# Substitutions in a minibinder against PhnG

The target is the phosphonate C-P lyase system protein PhnG from Halobacteria.

Target sequence: MVDPHDRSDRFELIATCEAATLARFANEVLADDPPLSVRQEPRPQLLMQRVEEPVERRPFNLGEILVTPAEVDLAGERGFAMVPGKAERAALSGAIVDAAVAADHERTPAIVSALDDAAARQREQRQRAWAESKHTAVEFETMEDQQ

Starting binder sequence: SSPFDLKNNPEMFREVGKIIKRHFKRNPRGLLTDDDAAELKAELKAALQRTDPGISDDQAEEIAVGLSVAARRVKNRQ

All structures and effects are computed, so a prediction rather than an assay decides each outcome.

## 1. D5P + R29K + L67F + R77I

The D5P + R29K + L67F + R77I variant is predicted to be a far worse binder than the starting design, which remains the working design. Binder Leu67 originally rests against target Leu47, Val67 and Met82, while the other three positions make little or no contact. The variant cannot be placed reliably. Phenylalanine may crowd that hydrophobic patch, but no single substitution can be blamed.

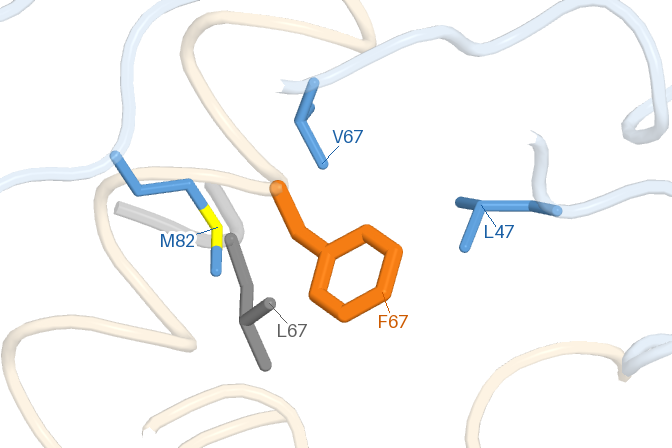
L67F beside target Leu47, Val67 and Met82, with the old side chain gray, the new one orange and target residues blue. These views use one predicted model apiece and draw its polar contacts as dashes; a bond that most other predictions lack is treated as absent in the text.

## 2. G17L + E62M + V69I

Calculations indicate that G17L + E62M + V69I favors complex formation, and the variant becomes the working design. Binder Leu17 reaches target Leu47 and Met48, where glycine only grazed Met48. Binder Met62 gives up glutamate's salt bridge to target Arg78, keeps Phe11 and Phe80, and adds Ala81 and Met82. Binder Ile69 exchanges target Ala15 for Thr16, and binder Asp58 gains a salt bridge to target Arg7. Fuller hydrophobic contact plausibly helps, though the three substitutions share the credit.

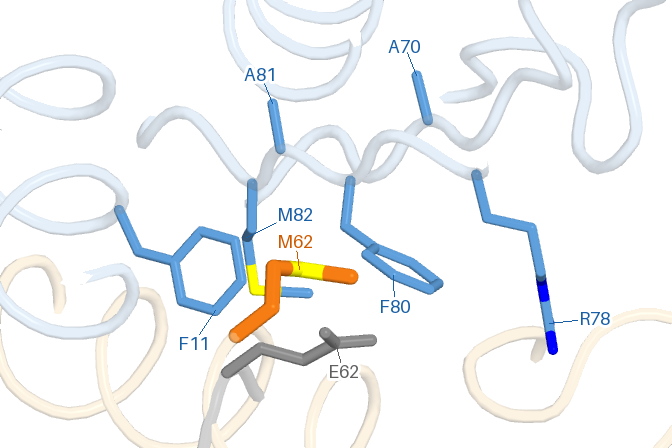
E62M with target Phe11, Arg78, Phe80, Ala81 and Met82.

## 3. F24V

Taken on its own, F24V appears binding-neutral in the prediction and is not kept. Binder Phe24 lies against target Met48 and Leu62, whereas the shorter valine makes no lasting contact. These contacts of the ring therefore seem to contribute little.

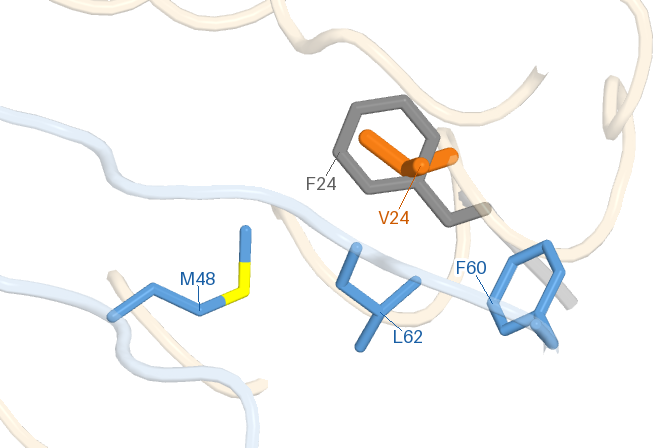
F24V near target Met48, Phe60 and Leu62.

## 4. G66L

For G66L, predicted binding is greatly weakened relative to the working design, and glycine stays. Binder Gly66, in helix 3, lightly brushes target Val67, Met82 and Pro84. With leucine, no dependable binding arrangement emerges. The helix probably passes so close to the target here that a large side chain has no room.

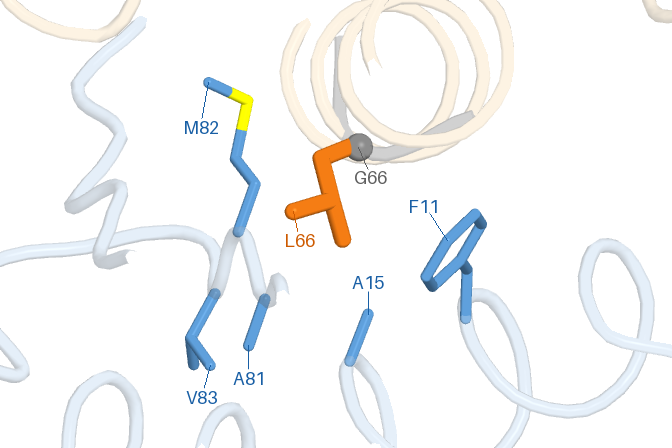
G66L laid onto the earlier design's pose, with target Phe11, Ala15, Ala81, Met82 and Val83.

## 5. I69E

I69E leaves predicted binding about level and is not adopted. Binder Ile69 contacts target Glu12, Thr16 and Pro84. Glutamate instead touches Ala15 and Thr16 and forms a salt bridge with target Arg126, but sits near the like charge of Glu12. Attraction and repulsion may offset each other at a position that does not seem to require a hydrophobic residue.

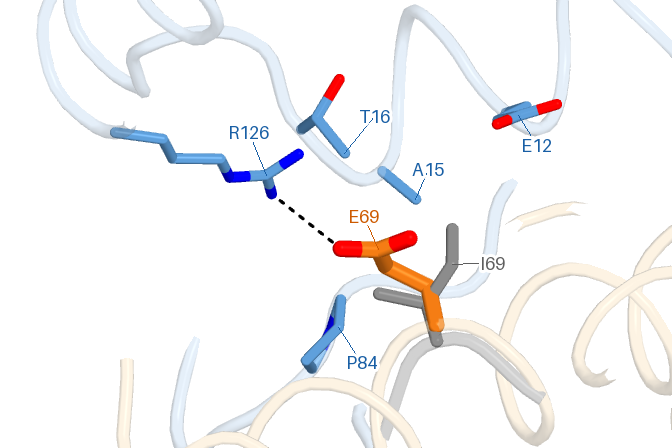
I69E among target Glu12, Ala15, Thr16, Pro84 and Arg126.

## 6. V16M + L17W + K41Q + V65Y

The V16M + L17W + K41Q + V65Y variant is expected to bind far worse than the working design and is set aside. Beforehand, binder Val16 and Leu17 meet target Leu47, with Leu17 also reaching Met48. Binder Val65 meets target Phe11 and Glu12, and binder Lys41 skims target Ser8. The variant's placement is uncertain. Enlarging three contact residues at once may overfill the interface, but their effects cannot be separated.

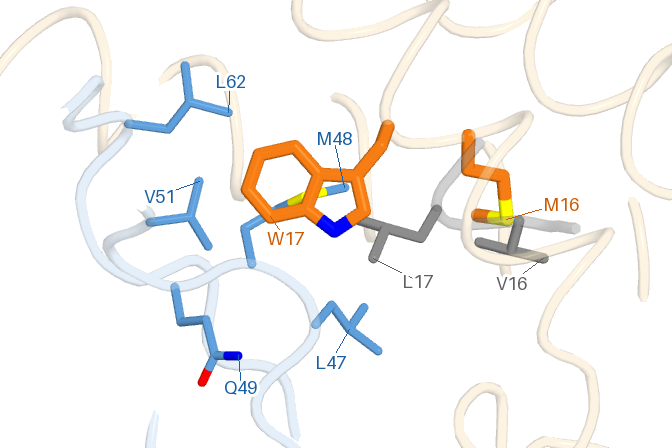
L17W and V16M beside target Leu47, Met48, Gln49, Val51 and Leu62.

## 7. F4T + V16I + G66V

Calculations indicate that F4T + V16I + G66V strongly disfavors complex formation, so none is retained. Binder Phe4 lies against target Gln45 and Met82 and makes a backbone hydrogen bond to Gln40; threonine offers only a hydrogen bond to Gln45. Binder Val66 presses against target Leu47, Val67 and Met82. The binder shifts, and its positions 13 and 16 move from target Leu47 to Met48. Either the lost ring or the added bulk at 66 could be responsible.

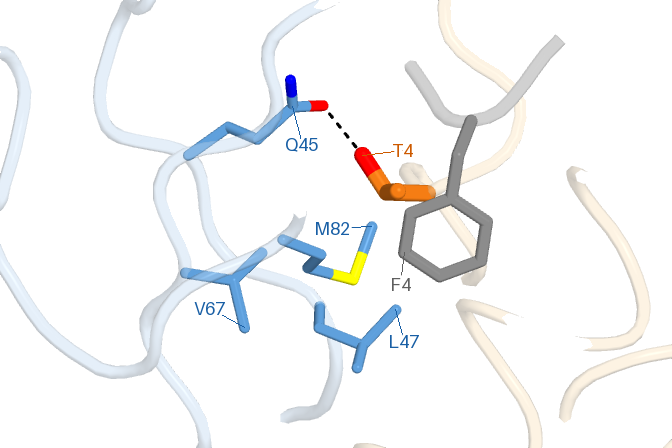
F4T with target Gln45, Leu47, Val67 and Met82.

## 8. G66M

By itself, G66M is predicted to disfavor binding severely and is dropped. Binder Met66 touches target Leu47, Val67, Met82 and Val83, more than glycine does, but the binder is displaced. Its Phe13, Ile20 and Leu67 lose target Leu47, Ile65 and Val67, respectively. Even a flexible side chain appears to act as a wedge here, gaining local contacts at the expense of the overall fit.

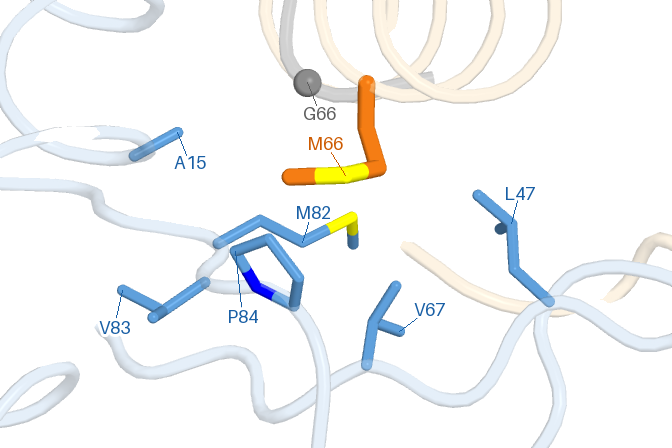
G66M among target Ala15, Leu47, Val67, Met82, Val83 and Pro84.

## 9. D5E

With D5E, computed binding is essentially unchanged, and aspartate is retained. Binder Asp5, in the N-terminal loop, grazes target Gln45; glutamate grazes both Gln40 and Gln45. Nearby, binder Phe4 gains a backbone hydrogen bond to target Gln45 and binder Leu6 meets target Leu47, without evident benefit. Lengthening a peripheral side chain of the same charge seems to matter little.

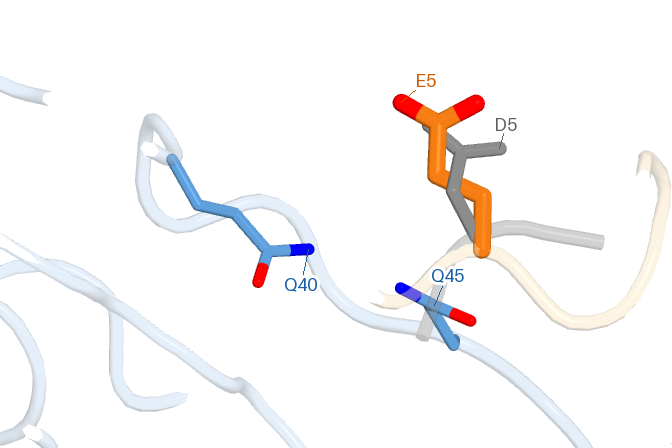
D5E near target Gln40 and Gln45.

## 10. K41V

K41V leaves modelled binding roughly flat and is not carried forward. Binder Lys41, in helix 2, only skims target Ser8, and valine has no persistent partner on the target. The lysine's charge and reach appear dispensable at this edge of the interface.

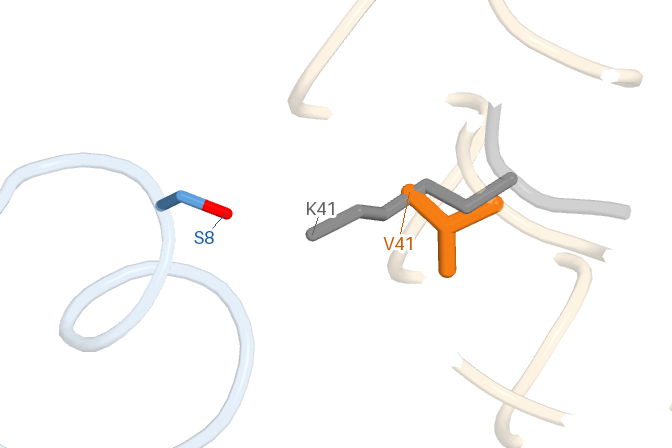
K41V near target Ser8.

## 11. G66V

The G66V variant is predicted to be a far worse binder than the working design and is discarded. Valine contacts target Met82, but the binder moves: its Phe4 leaves target Gln45 and Met82, and its Phe13 slides from target Leu47 to Met48 and Val51. This substitution alone could thus account for the loss in round 7. Valine's branched side chain, like those of leucine and methionine, seems too large for the space.

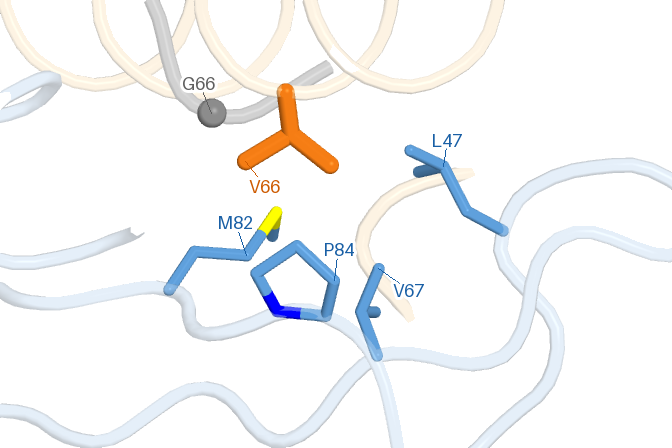
G66V with target Leu47, Val67, Met82 and Pro84.

## 12. F13R

Calculations indicate that F13R favors complex formation, and it joins the working design. Binder Phe13, in helix 1, rests against target Gln45 and Leu47. Arginine keeps the Leu47 contact and adds a hydrogen bond to the backbone of target Leu46. Its aliphatic stem can cover a hydrophobic residue while its tip reaches a polar strand backbone, which may explain the gain. Binder Phe4 and Leu6 also gain contacts, but the same ones brought no benefit in round 9.

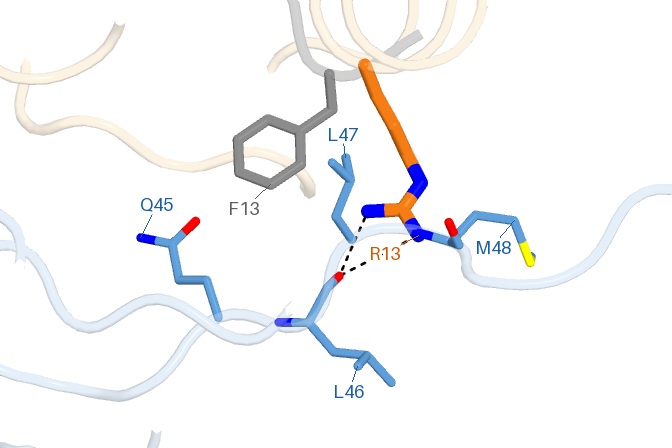
F13R beside target Gln45, Leu46, Leu47 and Met48.

## 13. L17V

In isolation, L17V appears neutral for predicted binding, and leucine stays. Binder Leu17 and its valine replacement both contact target Leu47 and Met48. The extra length of leucine is apparently unnecessary here.

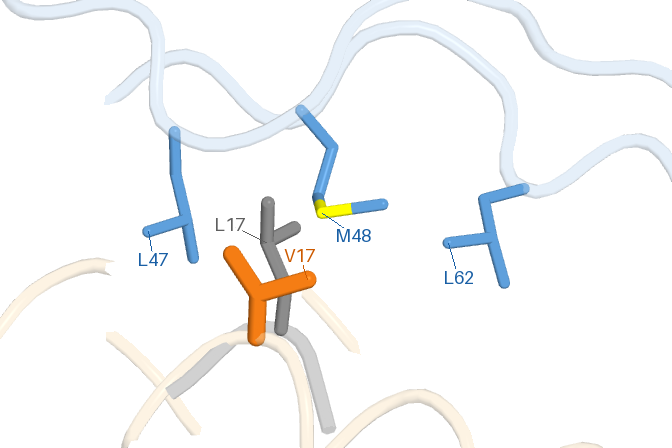
L17V with target Leu47, Met48 and Leu62.

## 14. L17S + K21V + L32M + Q59K

For L17S + K21V + L32M + Q59K, predicted binding improves, and all four enter the working design. Binder Lys59 keeps glutamine's contact with target Phe80 and adds a salt bridge to target Glu71. Binder Ser17 and Val21 only brush the target, giving up firmer contacts with its Leu47, Met48 and Val51, and binder position 32 stays clear of it. The new charge pair is a plausible source of the gain, although it is not tested alone. Hydrophobic bulk at 17 seems optional.

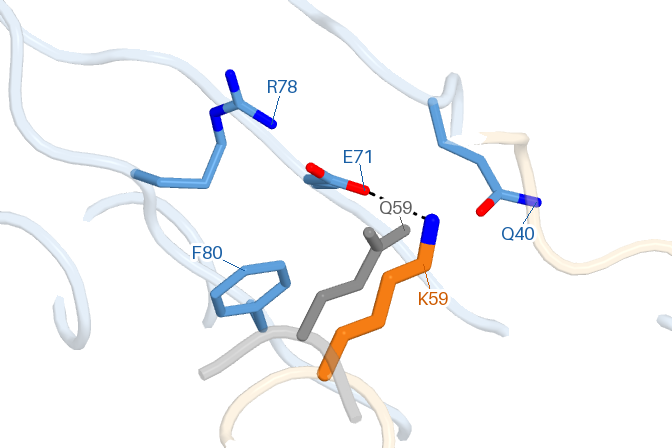
Q59K with target Gln40, Glu71, Arg78 and Phe80.

## 15. F4Y + E61W + I69V + A70L

F4Y + E61W + I69V + A70L sends predicted binding sharply down, and the working design stands. Binder Tyr4 forms a hydrogen bond to target Glu71 but lacks phenylalanine's backbone bonds to target Gln40 and Gln45. Binder Trp61 loses glutamate's hydrogen bond to target Ser8, binder Val69 makes only slight contacts, and binder Leu70 adds target Ile65. The binder shifts, and its Leu6 and Arg13 lose their hydrogen bonds to the target. Added bulk may unseat it, but no one substitution is isolated.

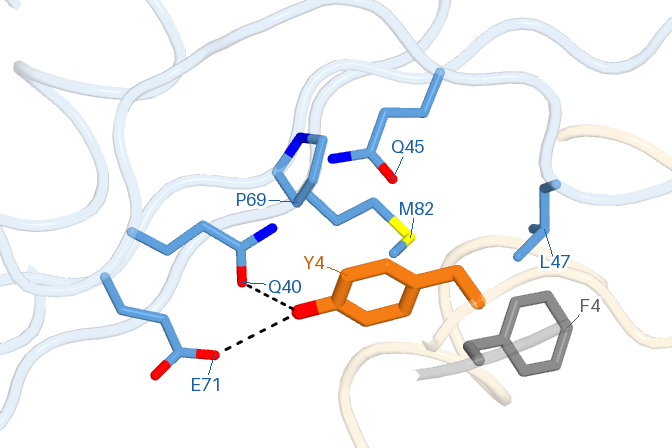
F4Y, with the old binder laid onto the new pose, among target Gln40, Gln45, Leu47, Pro69, Glu71 and Met82.

## 16. V65I

The V65I variant is predicted to bind about as well as the working design and is not kept. Binder Ile65 preserves valine's contacts with target Phe11 and Glu12 and adds Ser8, so an extra carbon seems to fit. The hydrogen bond from binder Arg13 to target Leu46 disappears without a net penalty, which casts doubt on that bond as the whole explanation for round 12.

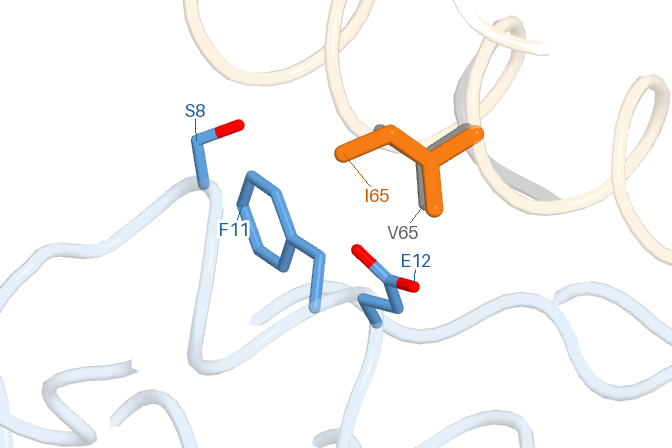
V65I beside target Ser8, Phe11 and Glu12.

## 17. V21K + R29L + I63V + I69V

Calculations indicate that V21K + R29L + I63V + I69V is about neutral toward complex formation, and the set is not adopted. Binder Lys21 reaches target Met48, binder position 29 remains out of contact, and binder Val63 touches target Met82 as isoleucine does. Binder Val69 keeps target Pro84 and trades Glu12 and Thr16 for Ala15. These positions seem tolerant, though opposing effects could cancel.

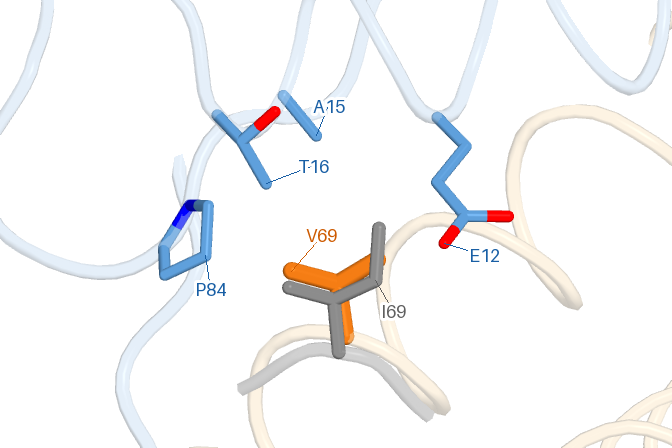
I69V with target Glu12, Ala15, Thr16 and Pro84.

## 18. K25F + D58W + G66F

Taken together, K25F + D58W + G66F is predicted to disfavor binding strongly and is rejected. Binder Phe25 meets target Phe60 as lysine does, while binder Trp58 adds target Phe11 but forfeits aspartate's salt bridge to target Arg7. Binder Phe66 touches a broad patch including target Ile65, Val67, Met82 and Pro84. The binder is displaced, and its Pro3 and Phe4 lose their hold on target Gln40. Earlier rounds point to crowding at 66, though the lost salt bridge may contribute.

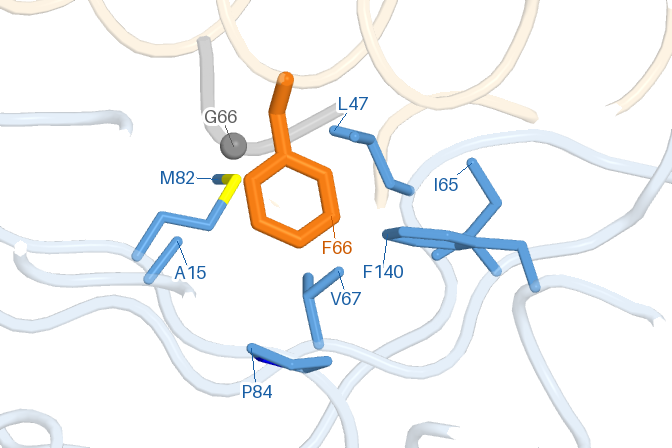
G66F among target Ala15, Leu47, Ile65, Val67, Met82, Pro84 and Phe140.

## 19. S1H

With S1H, computed binding is little changed, and serine stays. Binder Ser1 lightly touches target Glu71 and Arg78, while histidine grazes target Arg39 instead, so the terminus seems to contribute little. Binder Arg13 again loses its hydrogen bond to target Leu46 at no apparent cost.

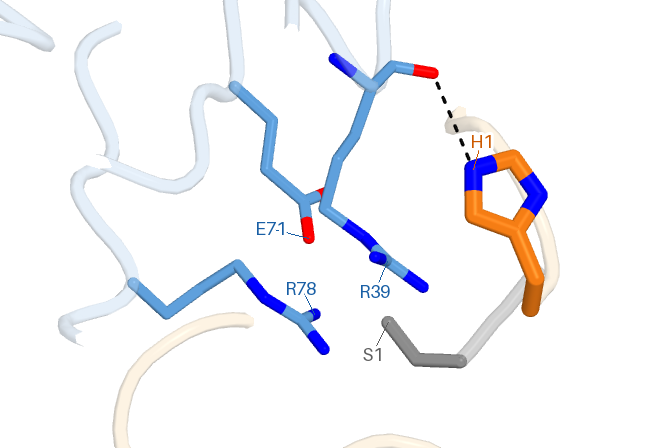
S1H near target Arg39, Glu71 and Arg78.

## The final design and what the target favors

The best design is that of round 14, which carries F13R + G17S + K21V + L32M + Q59K + E62M + V69I relative to the start. It is predicted to bind far better than the starting design, with a confidently modelled interface.

Final binder sequence: SSPFDLKNNPEMRREVSKIIVRHFKRNPRGLMTDDDAAELKAELKAALQRTDPGISDDKAEMIAVGLSIAARRVKNRQ

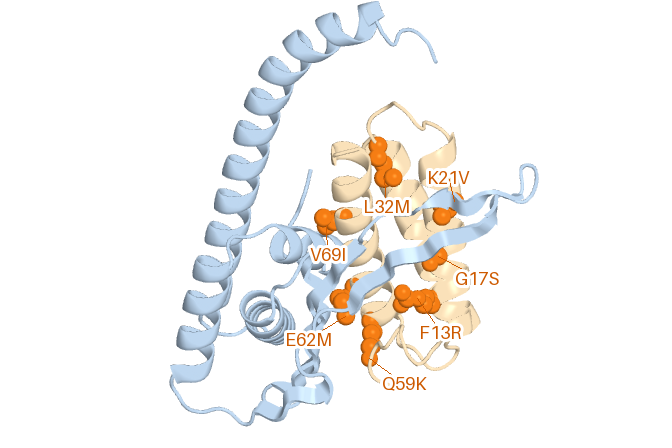
The whole final complex, with the target pale blue, the binder pale orange and side chains that differ from the start as orange spheres.

The predictions favor a binder whose helix 3 lies close against the target, with glycine at position 66. Leucine, methionine and valine there each cause a large predicted loss on their own. Around it, the favored design places hydrophobic side chains on hydrophobic surface: binder Met62 on target Phe11, Phe80 and Met82, binder Val65 on target Phe11, binder Leu67 on target Val67 and Met82, and binder Ala70 on target Pro84. Polar partners flank this patch, with binder Asp58, Lys59 and Glu61 meeting target Arg7, Glu71 and Ser8, respectively, although none is tested alone.

In the N-terminal loop, binder Phe4 covers target Pro69 and Met82, and the backbone at positions 4 and 6 forms hydrogen bonds with target Gln40 and Gln45. At binder position 13, beside target Leu46 and Leu47, arginine is favored over phenylalanine. Binder positions 1, 5, 17, 24, 41 and 69 tolerate the single substitutions tried.

Above all, the predictions favor avoiding bulk at binder position 66 and, less certainly, avoiding several enlarged contact residues at once. In these models, extra contacts do not pay when they push the binder out of place.